The target is a Fic/DOC family protein from Eubacteriales, possibly a single domain of it: MTFTYDNIYSNMIILIDHISMGVRFVPVKAFLVPSAMDELCHGFNTYREKESFDDLILSFAFILDFLCIHPFRDGNGRISRLLTLLLLYQAGFEVGRFISLERIIEESKVTYYDVLEKWWHENQHNPIPWIEYSLGVLIAAYKEFEEWVNLAENQRGSKTAMIKETILHLSGDFFIQDIEQACPNVSRPTIYRVLAILKDEGKVDCIVPGRNARWKRI

The starting design is a 70-residue minibinder: MPETPVEALRRVLREAINAIKSGDDEAFERAYRELEELARNTKDKQFKLLVEHIQKALASLHRPMKRKRQ

Structure prediction before any mutation:
Amino acid sequence: MTFTYDNIYSNMIILIDHISMGVRFVPVKAFLVPSAMDELCHGFNTYREKESFDDLILSFAFILDFLCIHPFRDGNGRISRLLTLLLLYQAGFEVGRFISLERIIEESKVTYYDVLEKWWHENQHNPIPWIEYSLGVLIAAYKEFEEWVNLAENQRGSKTAMIKETILHLSGDFFIQDIEQACPNVSRPTIYRVLAILKDEGKVDCIVPGRNARWKRI
Amino acid sequence: MPETPVEALRRVLREAINAIKSGDDEAFERAYRELEELARNTKDKQFKLLVEHIQKALASLHRPMKRKRQ
């Protein structure tokens, strides 16, 4: 599947107005999938650059349209959930690095499918139930993260243990800022000290040193 | 005792959505003001970002029929 950002732009405004001329609700024929995906990507980037809609609205609309285009033989649901995580990261929402959004959606899958069916099959094609569900998932993730942080602080009391647990839950490479966001009561000098200890233990490594050092878990 | 900020956010989101669905502009404005207070009162940068994005999203979904209706 090839994406270009140049050909998709007009459709996202209409999602908000319930006139819904841009987000699809009818399956896309297989031979039209590449152009539909180009249209989706271009529209998303165009409206994001205009800043006329909130990034969360744009992200949720992107996912709704992606699911209707259904570009892969299998795994579109799983891919959509990965794309949700990536789009939220781009909008500045990093809670998905610590809390599984996929698990939260799975635990509420009855509602997930209900709001999708309403979008696809009800005559009004109202996007509000999908947007409400999607915001609810994000809020639930923040609630779980808040509870996790409070529990870790109360039970461990050790800043070292909190940093170690944070690193274990991060996916991929990480930066000091990722640990600072997850551990707001821990100073940057303390983070550096713990990372040095973990590096000596062979648990992490610094890939790119410097002010914006990039680290990985081994 | 009182609800946490995240619990308040979830309640206010539901109230705002219900107000949009029913066209109840007074209920929407009450919910929106509560969101403003949540954003103002928090020191958590990530929570503040979430609240501000939800405010903007709700404002774009809300279309008062007659803002000057009396």
């Amino acid at each position: 599947m090839t994406f270009t950002y140049d050909n998709i732009y007009s459709n996202m405004i209409i999602l908000i107005d319930h006139i819904s001329m841009g987000v699809r609700f009818v399956p896309v024929k297989a031979f039209l999938v590449p152009s539909a995906m180009d249209e989706l990507c271009h529209g998303f980037n165009t409206y994001r650059e205009k800043e006329s809609f909130d990034d969360l609205i744009l992200s949720f609309a992107f996912i709704l349209d992606f699911l209707c285009i259904h570009p892969f033989r299998d795994g579109n649901g799983r891919i959509s959930r990965l794309l949700t995580l990536l789009l939220l990261y781009q909008a500045g929402f990093e809670v998905g690095r610590f809390i599984s959004l996929e698990r939260i959606i799975e635990e509420s899958k009855v509602t997930y499918y209900d709001v999708l069916e309403k979008w696809w099959h009800e005559n009004q094609h109202n996007p509000i139930p999908w947007i409400e569900y999607s915001l609810g998932v994000l809020i639930a993730a923040y609630k779980e993260f808040e509870e996790w942080v409070n529990l870790a602080e109360n039970q461990r009391g050790s800043k070292t243990a909190m940093i170690k647990e944070t690193i274990l839950h991060l996916s991929g490479d990480f930066f000091i800022q990722d640990i600072e966001q997850a551990c707001p009561n821990v100073s940057r000098p303390t983070i550096y000290r713990v990372l040095a200890i973990l590096k000596d233990e062979g648990k992490v490594d610094c890939i790119v040193p410097g002010r914006n050092a990039r680290w990985k878990r081994i | 005792m009182p609800e946490t900020p995240v619990e308040a956010l979830r309640r206010v989101l539901r109230e705002a959505i219900n107000a949009i669905k029913s066209g109840d502009d007074e209920a929407f404005e009450r919910a929106y003001r509560e969101l403003e207070e949540l954003a103002r009162n928090t020191k958590d940068k990530q929570f503040k970002l979430l609240v501000e994005h939800i405010q903007k999203a709700l404002a774009s979904l809300h279309r008062p029929m007659k803002r000057k209706r009396q």

The binder meets the target through its first and third helices. Binder L9, L13, I17, L50 and I54 cover a helical target surface that includes I128, L135, L138, I139 and Y142, while binder E7 and K21 form salt bridges with target K143 and E132. The third helix also reaches target loop residues D54, G92 and F93. All structures here are computed models, and the binding outcomes are predictions drawn from them, not measurements. Each step changes the working design, the best binder up to that point.

Step 1 makes R10->F in the first helix, where the arginine only grazes target G136, I139 and A140. The change is predicted to disfavor binding and is dropped. The variant has no reliable placement on the target, so contacts do not explain the loss.

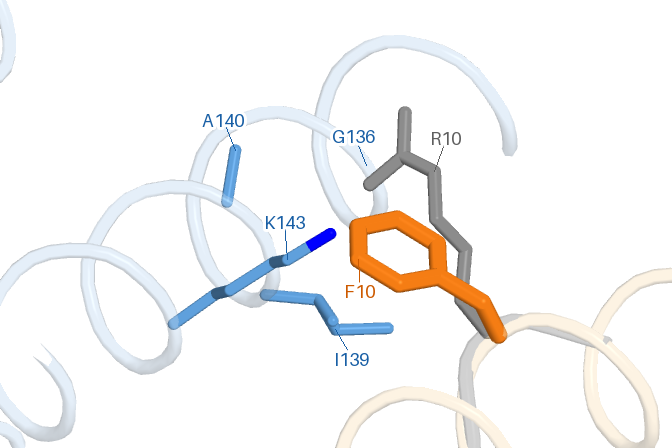
R10->F beside target G136, I139, A140 and K143, with the old side chain gray, the new one orange and target residues blue. Here and below, any dashes link polar atoms that lie close in one sampled model; only those that persist from model to model count as bonds in the text.

Step 2 makes Q46->V in the third helix. The glutamine hydrogen bonds to the backbone of target G92 and to target Y142, against which it also rests. With this change, predicted affinity slips, and the starting design stands. The new contacts are uncertain, but valine can form neither hydrogen bond and may be too short to compensate through packing.

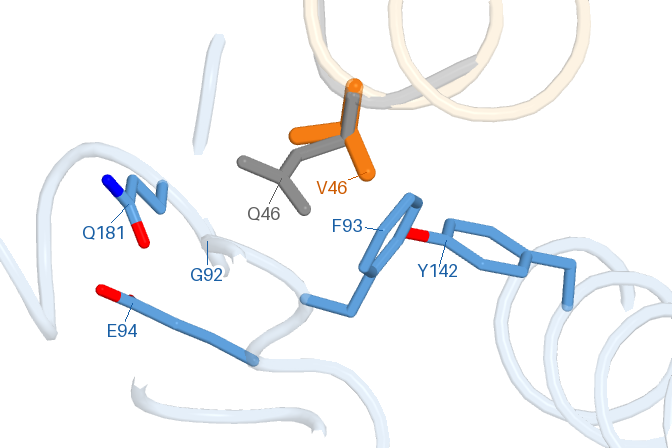
Q46->V, overlaid on the earlier pose near target G92, F93 and Y142.

Step 3 pairs V6->K with K56->Y, replacing residues that lie against target K143 and D54, respectively. The pair is likely a setback for predicted binding and is not kept. No dependable complex emerges. Adding a positive charge beside a lysine and removing one beside an aspartate could each be costly.

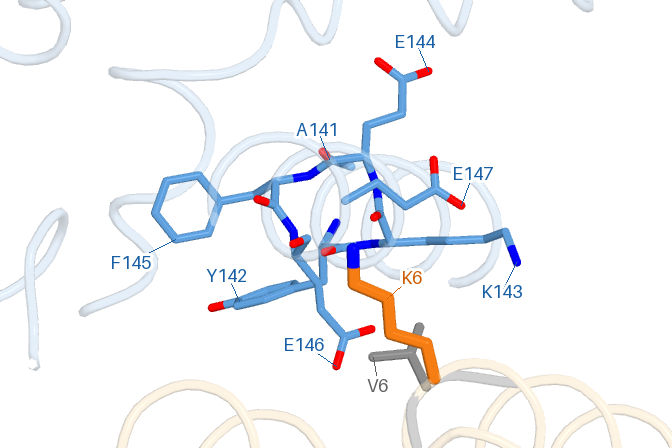
V6->K, overlaid on the earlier pose near target Y142, K143 and E146.

Step 4 makes Q46->M, again replacing the glutamine that bonds to target G92 and Y142. The variant is predicted to be better able to bind and becomes the working design. M46 lies against target V95, Y142 and F145. Binder D44 gains a hydrogen bond to target Y142, binder F47 meets the same ring, and binder L61 reaches target I128. Given the valine result, this largely aromatic patch seems to reward a nonpolar side chain that has length and flexibility.

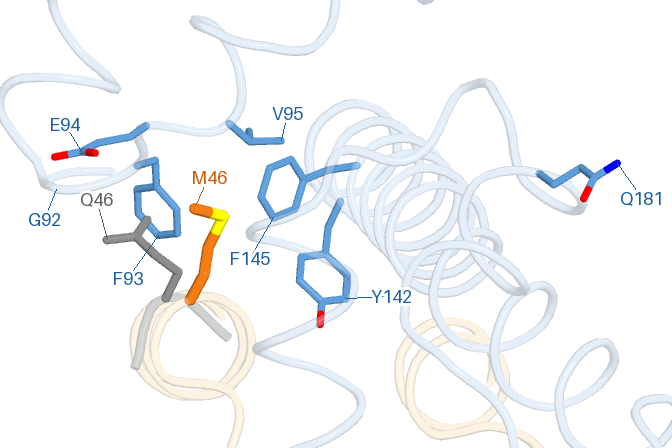
Q46->M among target G92, V95, Y142 and F145.

Step 5 combines L9->M, M46->W and R63->N. Binder L9 touches target I139, binder M46 occupies the aromatic patch, and binder R63 brushes target H18. Together the changes are predicted to strongly disfavor binding, and they are discarded. The binding geometry is unresolved. Tryptophan may be too bulky for the space methionine fills, although its effect is not isolated.

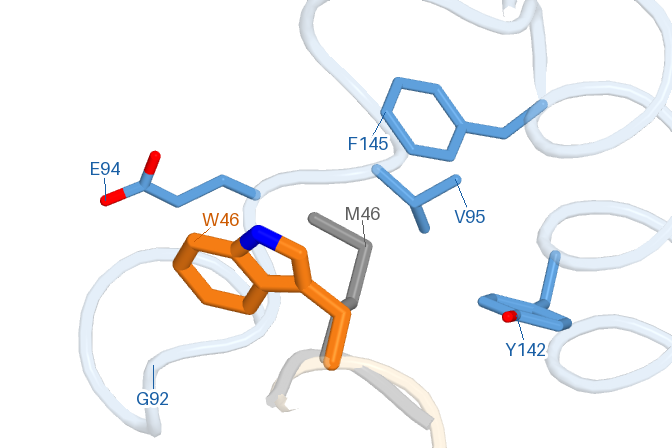
M46->W, overlaid on the earlier pose near target V95, Y142 and F145.

Step 6 makes R10->E and L49->K. The arginine now rests on target I139, near the like charge of target K143, and the leucine covers target G92 and F93. Where both changes are made, computed affinity falls sharply, so neither is kept. There is no trustworthy pose to inspect. Glutamate might attract the nearby lysine, but the cost of setting new charges against nonpolar surface could outweigh that.

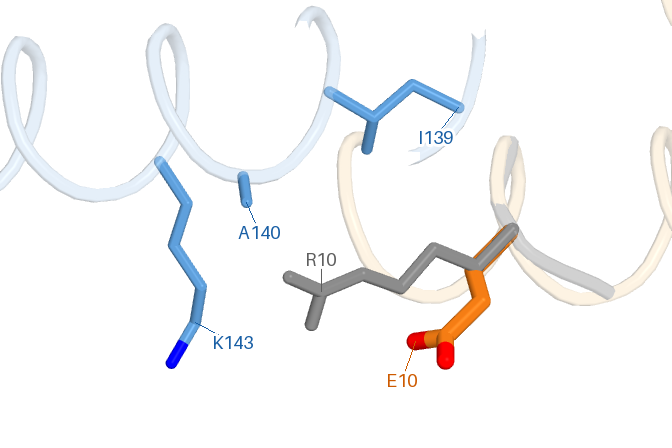
R10->E, overlaid on the earlier pose near target I139, A140 and K143.

Step 7 makes L13->F, enlarging a first-helix residue that touches target L135. This is likely a large setback for predicted binding, and the working design keeps its leucine. The variant finds no well-defined position, perhaps because the interface, as arranged here, cannot accommodate the ring.

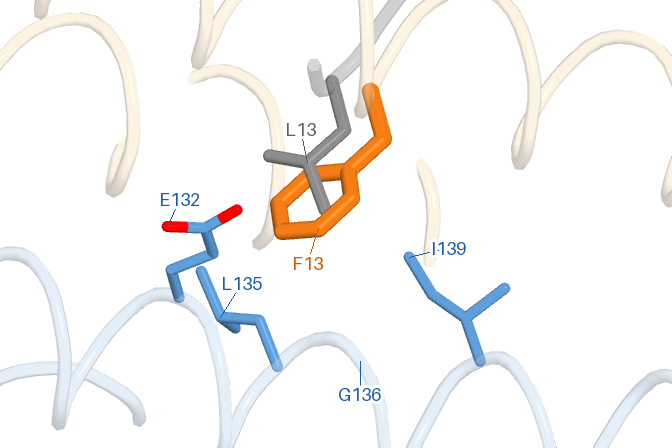
L13->F beside target E132, L135, G136 and I139.

Step 8 combines V6->I, I17->M and P64->Y. The valine contacts target Y142 and K143, the isoleucine contacts target I128 and E132, and the proline has no consistent partner. The variant is expected to be better able to bind, and all three changes carry forward. I6 keeps the same neighbors, M17 adds target I131, and Y64 finds target F53, while binder K56 leaves target D54. Broader nonpolar coverage plausibly helps, but no single change can be credited.

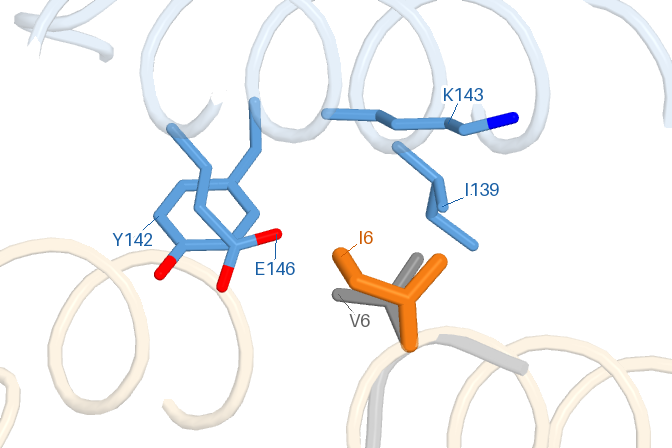
V6->I beside target I139, Y142, K143 and E146.

Step 9 makes L13->F together with H53->S. The leucine still touches target L135, and the histidine lies against target G92 and hydrogen bonds to its backbone. The pair is predicted to strongly favor binding and joins the working design. The binder shifts, with F13 spreading over target E132, L135 and I139, and S53 settling against target L56 and F93. Binder I6 trades target Y142 for E146, and binder R10 and L49 gain packing against target K143 and F93, respectively. Binder M17 loses target I128, and binder D44 loses its bond to target Y142.

The same phenylalanine thus accompanies opposite outcomes in two settings. A smaller residue at binder position 53 may let the helices move enough to seat the ring, though the changes from step 8 could also contribute.

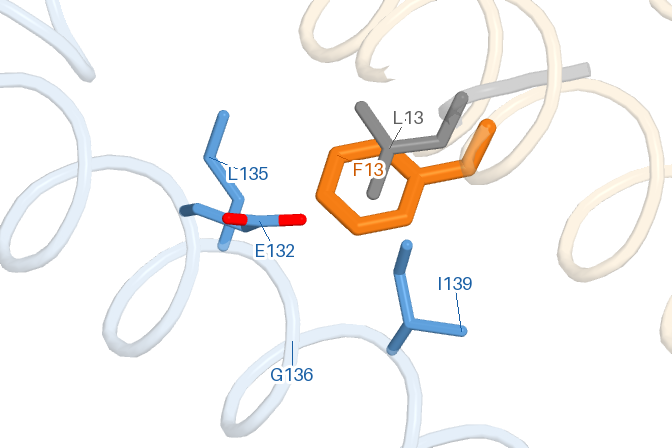
L13->F with target E132, L135, G136 and I139 around it.

Step 10 makes L9->F and A57->M. The leucine rests on target I139, and the alanine fits against target I57 and L135. With these changes, modeled affinity drops steeply, and both are set aside. No reliable pose results. Both replacements add bulk where the two proteins already meet, so crowding is a reasonable guess.

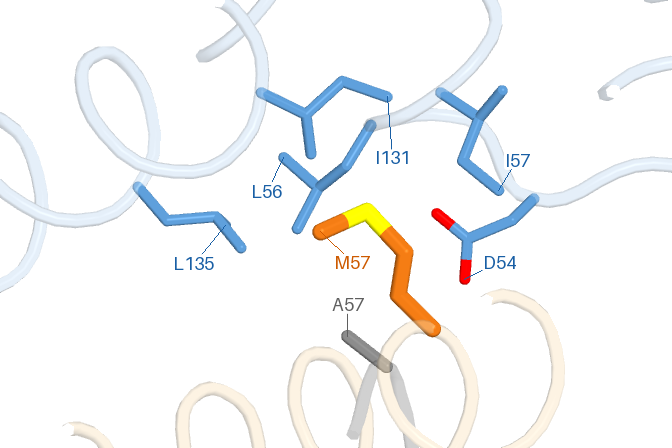
A57->M among target L56, I57, I131 and L135.

Step 11 combines R10->K, L61->Q and Y64->F. The arginine lies along target I139 and K143. The leucine contacts target I57, I128 and I131 and makes a backbone hydrogen bond to target Y9, which binder Y64 now also touches. The set is likely a major setback for predicted binding and is dropped. Although the new contacts are unknown, placing polar glutamine among three isoleucines is the least conservative change and a plausible cause.

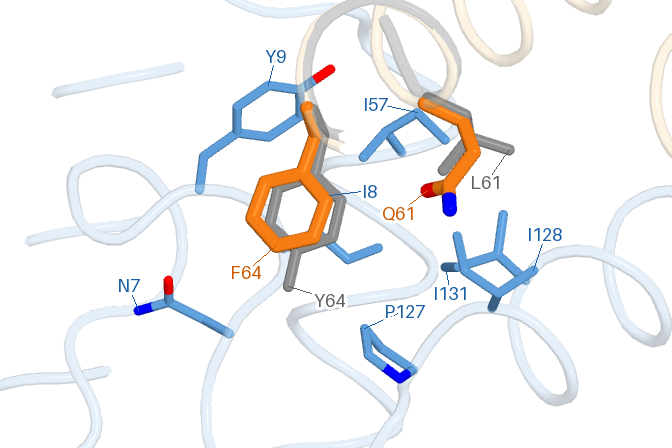
L61->Q and Y64->F, overlaid on the earlier pose near target Y9, I57, I128 and I131.

Step 12 makes I54->W, S60->L and Y64->T in the third helix. The isoleucine meets target L135 and I139. The serine and tyrosine both touch target Y9, with the serine adding a backbone hydrogen bond. The variant is predicted to be far less able to bind and is not adopted. Its placement is uncertain, but tryptophan may overfill the center of the interface, and threonine gives up an aromatic surface at the edge.

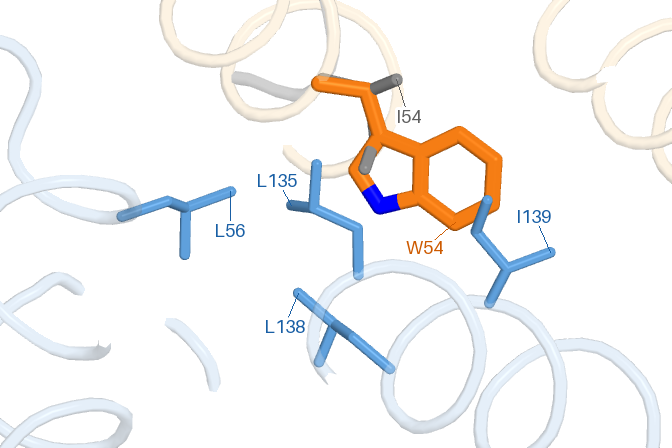
I54->W, overlaid on the earlier pose near target L56, L135, L138 and I139.

Step 13 pairs M17->N with Y64->M, replacing residues that lean on target E132 and Y9, respectively. These changes are computed to strongly disfavor binding, leaving the working design as it is. No clear complex forms in the model. The shorter reach of asparagine, the loss of the tyrosine ring, or both may be responsible.

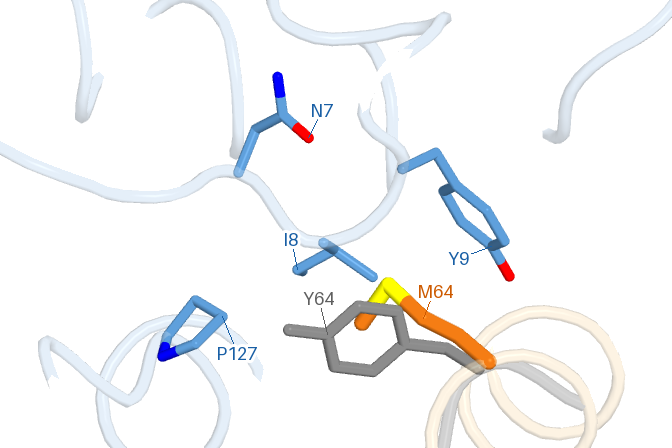
Y64->M, overlaid on the earlier pose near target N7, I8, Y9 and P127.

Step 14 makes S60->Y and M65->S. The serine has its packing and backbone bond with target Y9, and the methionine rests on target I128. Where both changes are made, predicted affinity climbs, and both carry forward. Y60 lies against target I57 and hydrogen bonds to the backbone of target I19, while S65 only skims target I128. Binder Y64 moves from target Y9 to I128, binder I6 regains target Y142, and binder L9 leaves target I139. The new tyrosine may help by combining packing with a hydrogen bond, and the smaller residue 65 may free room for its neighbor.

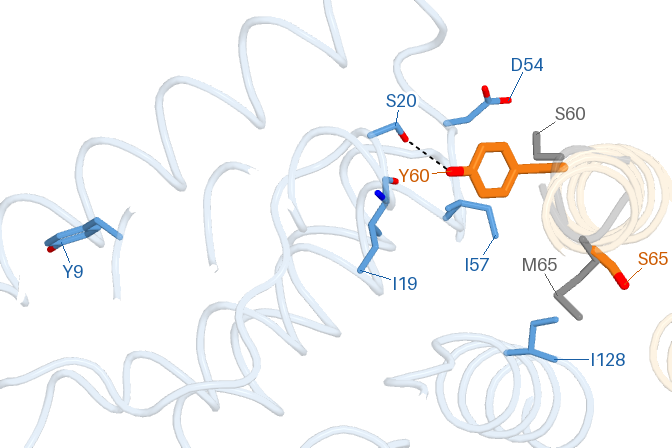
S60->Y and M65->S near target Y9, I19, I57 and I128.

Step 15 makes I20->Y and L61->S. The isoleucine has only marginal contact with target I128, whereas the leucine sits against target I57 and I131. The pair is likely a severe setback for predicted binding and is rejected. With no dependable pose, the cause stays open, but as in step 11 a large loss accompanies a polar residue at binder position 61.

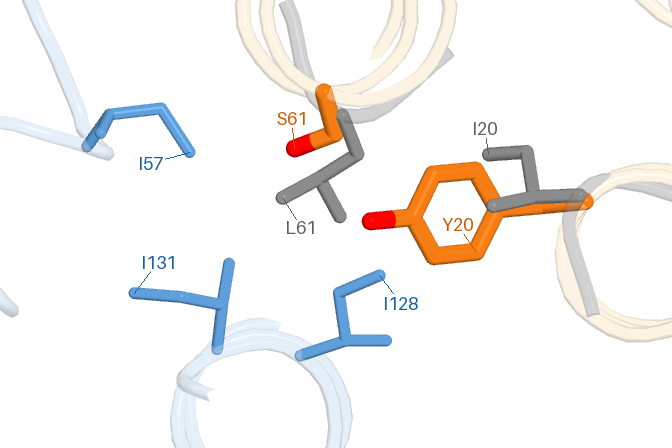
L61->S and I20->Y, overlaid on the earlier pose near target I57, I128 and I131.

Step 16 makes K56->S and S65->T, at positions that lightly touch target D54 and I128, respectively. The variant is expected to be about as able to bind as the working design, which is retained. S56 hydrogen bonds to target D54, and T65 remains peripheral. Binder L9 recovers target I139, while binder Y64 loses target P127. These small gains and losses may cancel, and an exposed hydrogen bond often adds little because water competes for it.

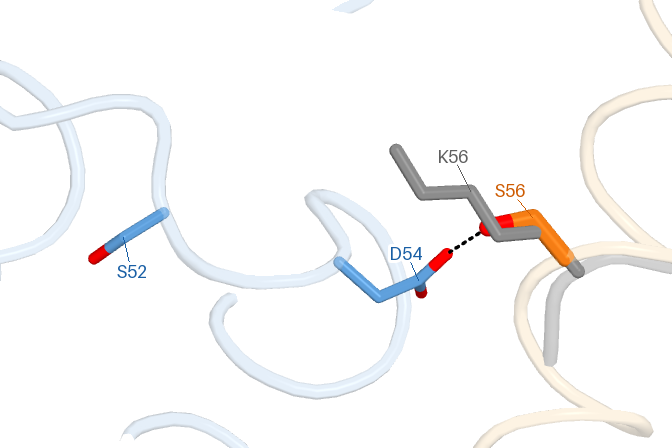
K56->S beside target S52 and D54.

Step 17 makes M17->R and Y60->P. The methionine contacts target E132, and the tyrosine engages target I57 and the I19 backbone. The changes are predicted to strongly disfavor binding and are not kept. The binder takes a different pose, in which R17 forms a salt bridge with target D74 and P60 has no stable contact. Proline removes the tyrosine's interactions and may distort the third helix, and the new salt bridge apparently does not compensate.

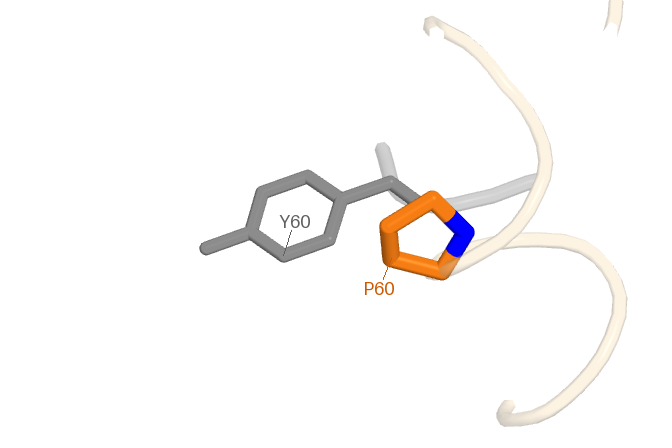
Y60->P, with the old binder laid onto the new pose and no target residue close enough to draw.

The best design overall is the one from step 14, which is predicted to bind far better than the start and has a confidently modeled interface. It carries V6->I, L13->F, I17->M, Q46->M, H53->S, S60->Y, P64->Y and M65->S.

Its sequence is: MPETPIEALRRVFREAMNAIKSGDDEAFERAYRELEELARNTKDKMFKLLVESIQKALAYLHRYSKRKRQ

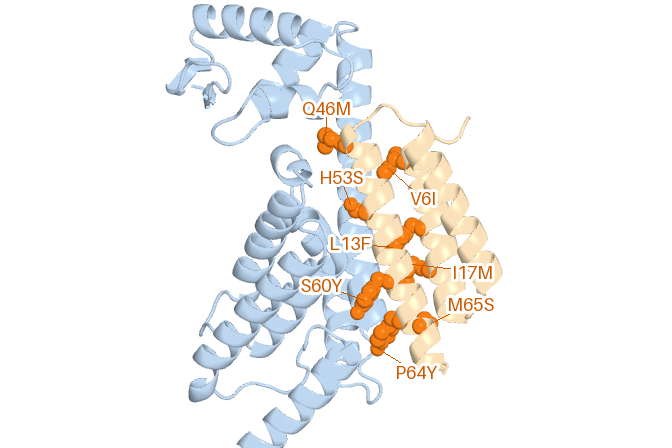
The whole final complex, with the target pale blue, the binder pale orange and side chains that differ from the start as orange spheres.

The predictions favor a mostly nonpolar two-helix face whose side chains are closely matched in size to the target surface. The clearest single preference is a long, flexible methionine at binder position 46, against target Y142 and F145. In the center, binder L49, L50 and I54 cover target F93, L135, L138 and I139. Binder F13 joins them, but is favored only in the setting that includes the small S53. Along the first helix, binder I6 and R10 meet target K143, while binder M17 and K21 engage target E132 through packing and a salt bridge. Toward the end of the third helix, the favored designs place aromatic Y60 and Y64 around nonpolar L61, covering target I57, P127, I128 and I131 and bonding to the target I19 backbone.

The predictions argue against valine at binder position 46 and phenylalanine at 10, each tested alone. Less certainly, because these changes come in groups, they argue against extra bulk at binder positions 9, 46, 54 and 57, lysine at 6 or 49, glutamate at 10, polar or charged residues at 17, polar residues at 61, and proline at 60. Binder positions 56 and 65 appear to tolerate small polar side chains.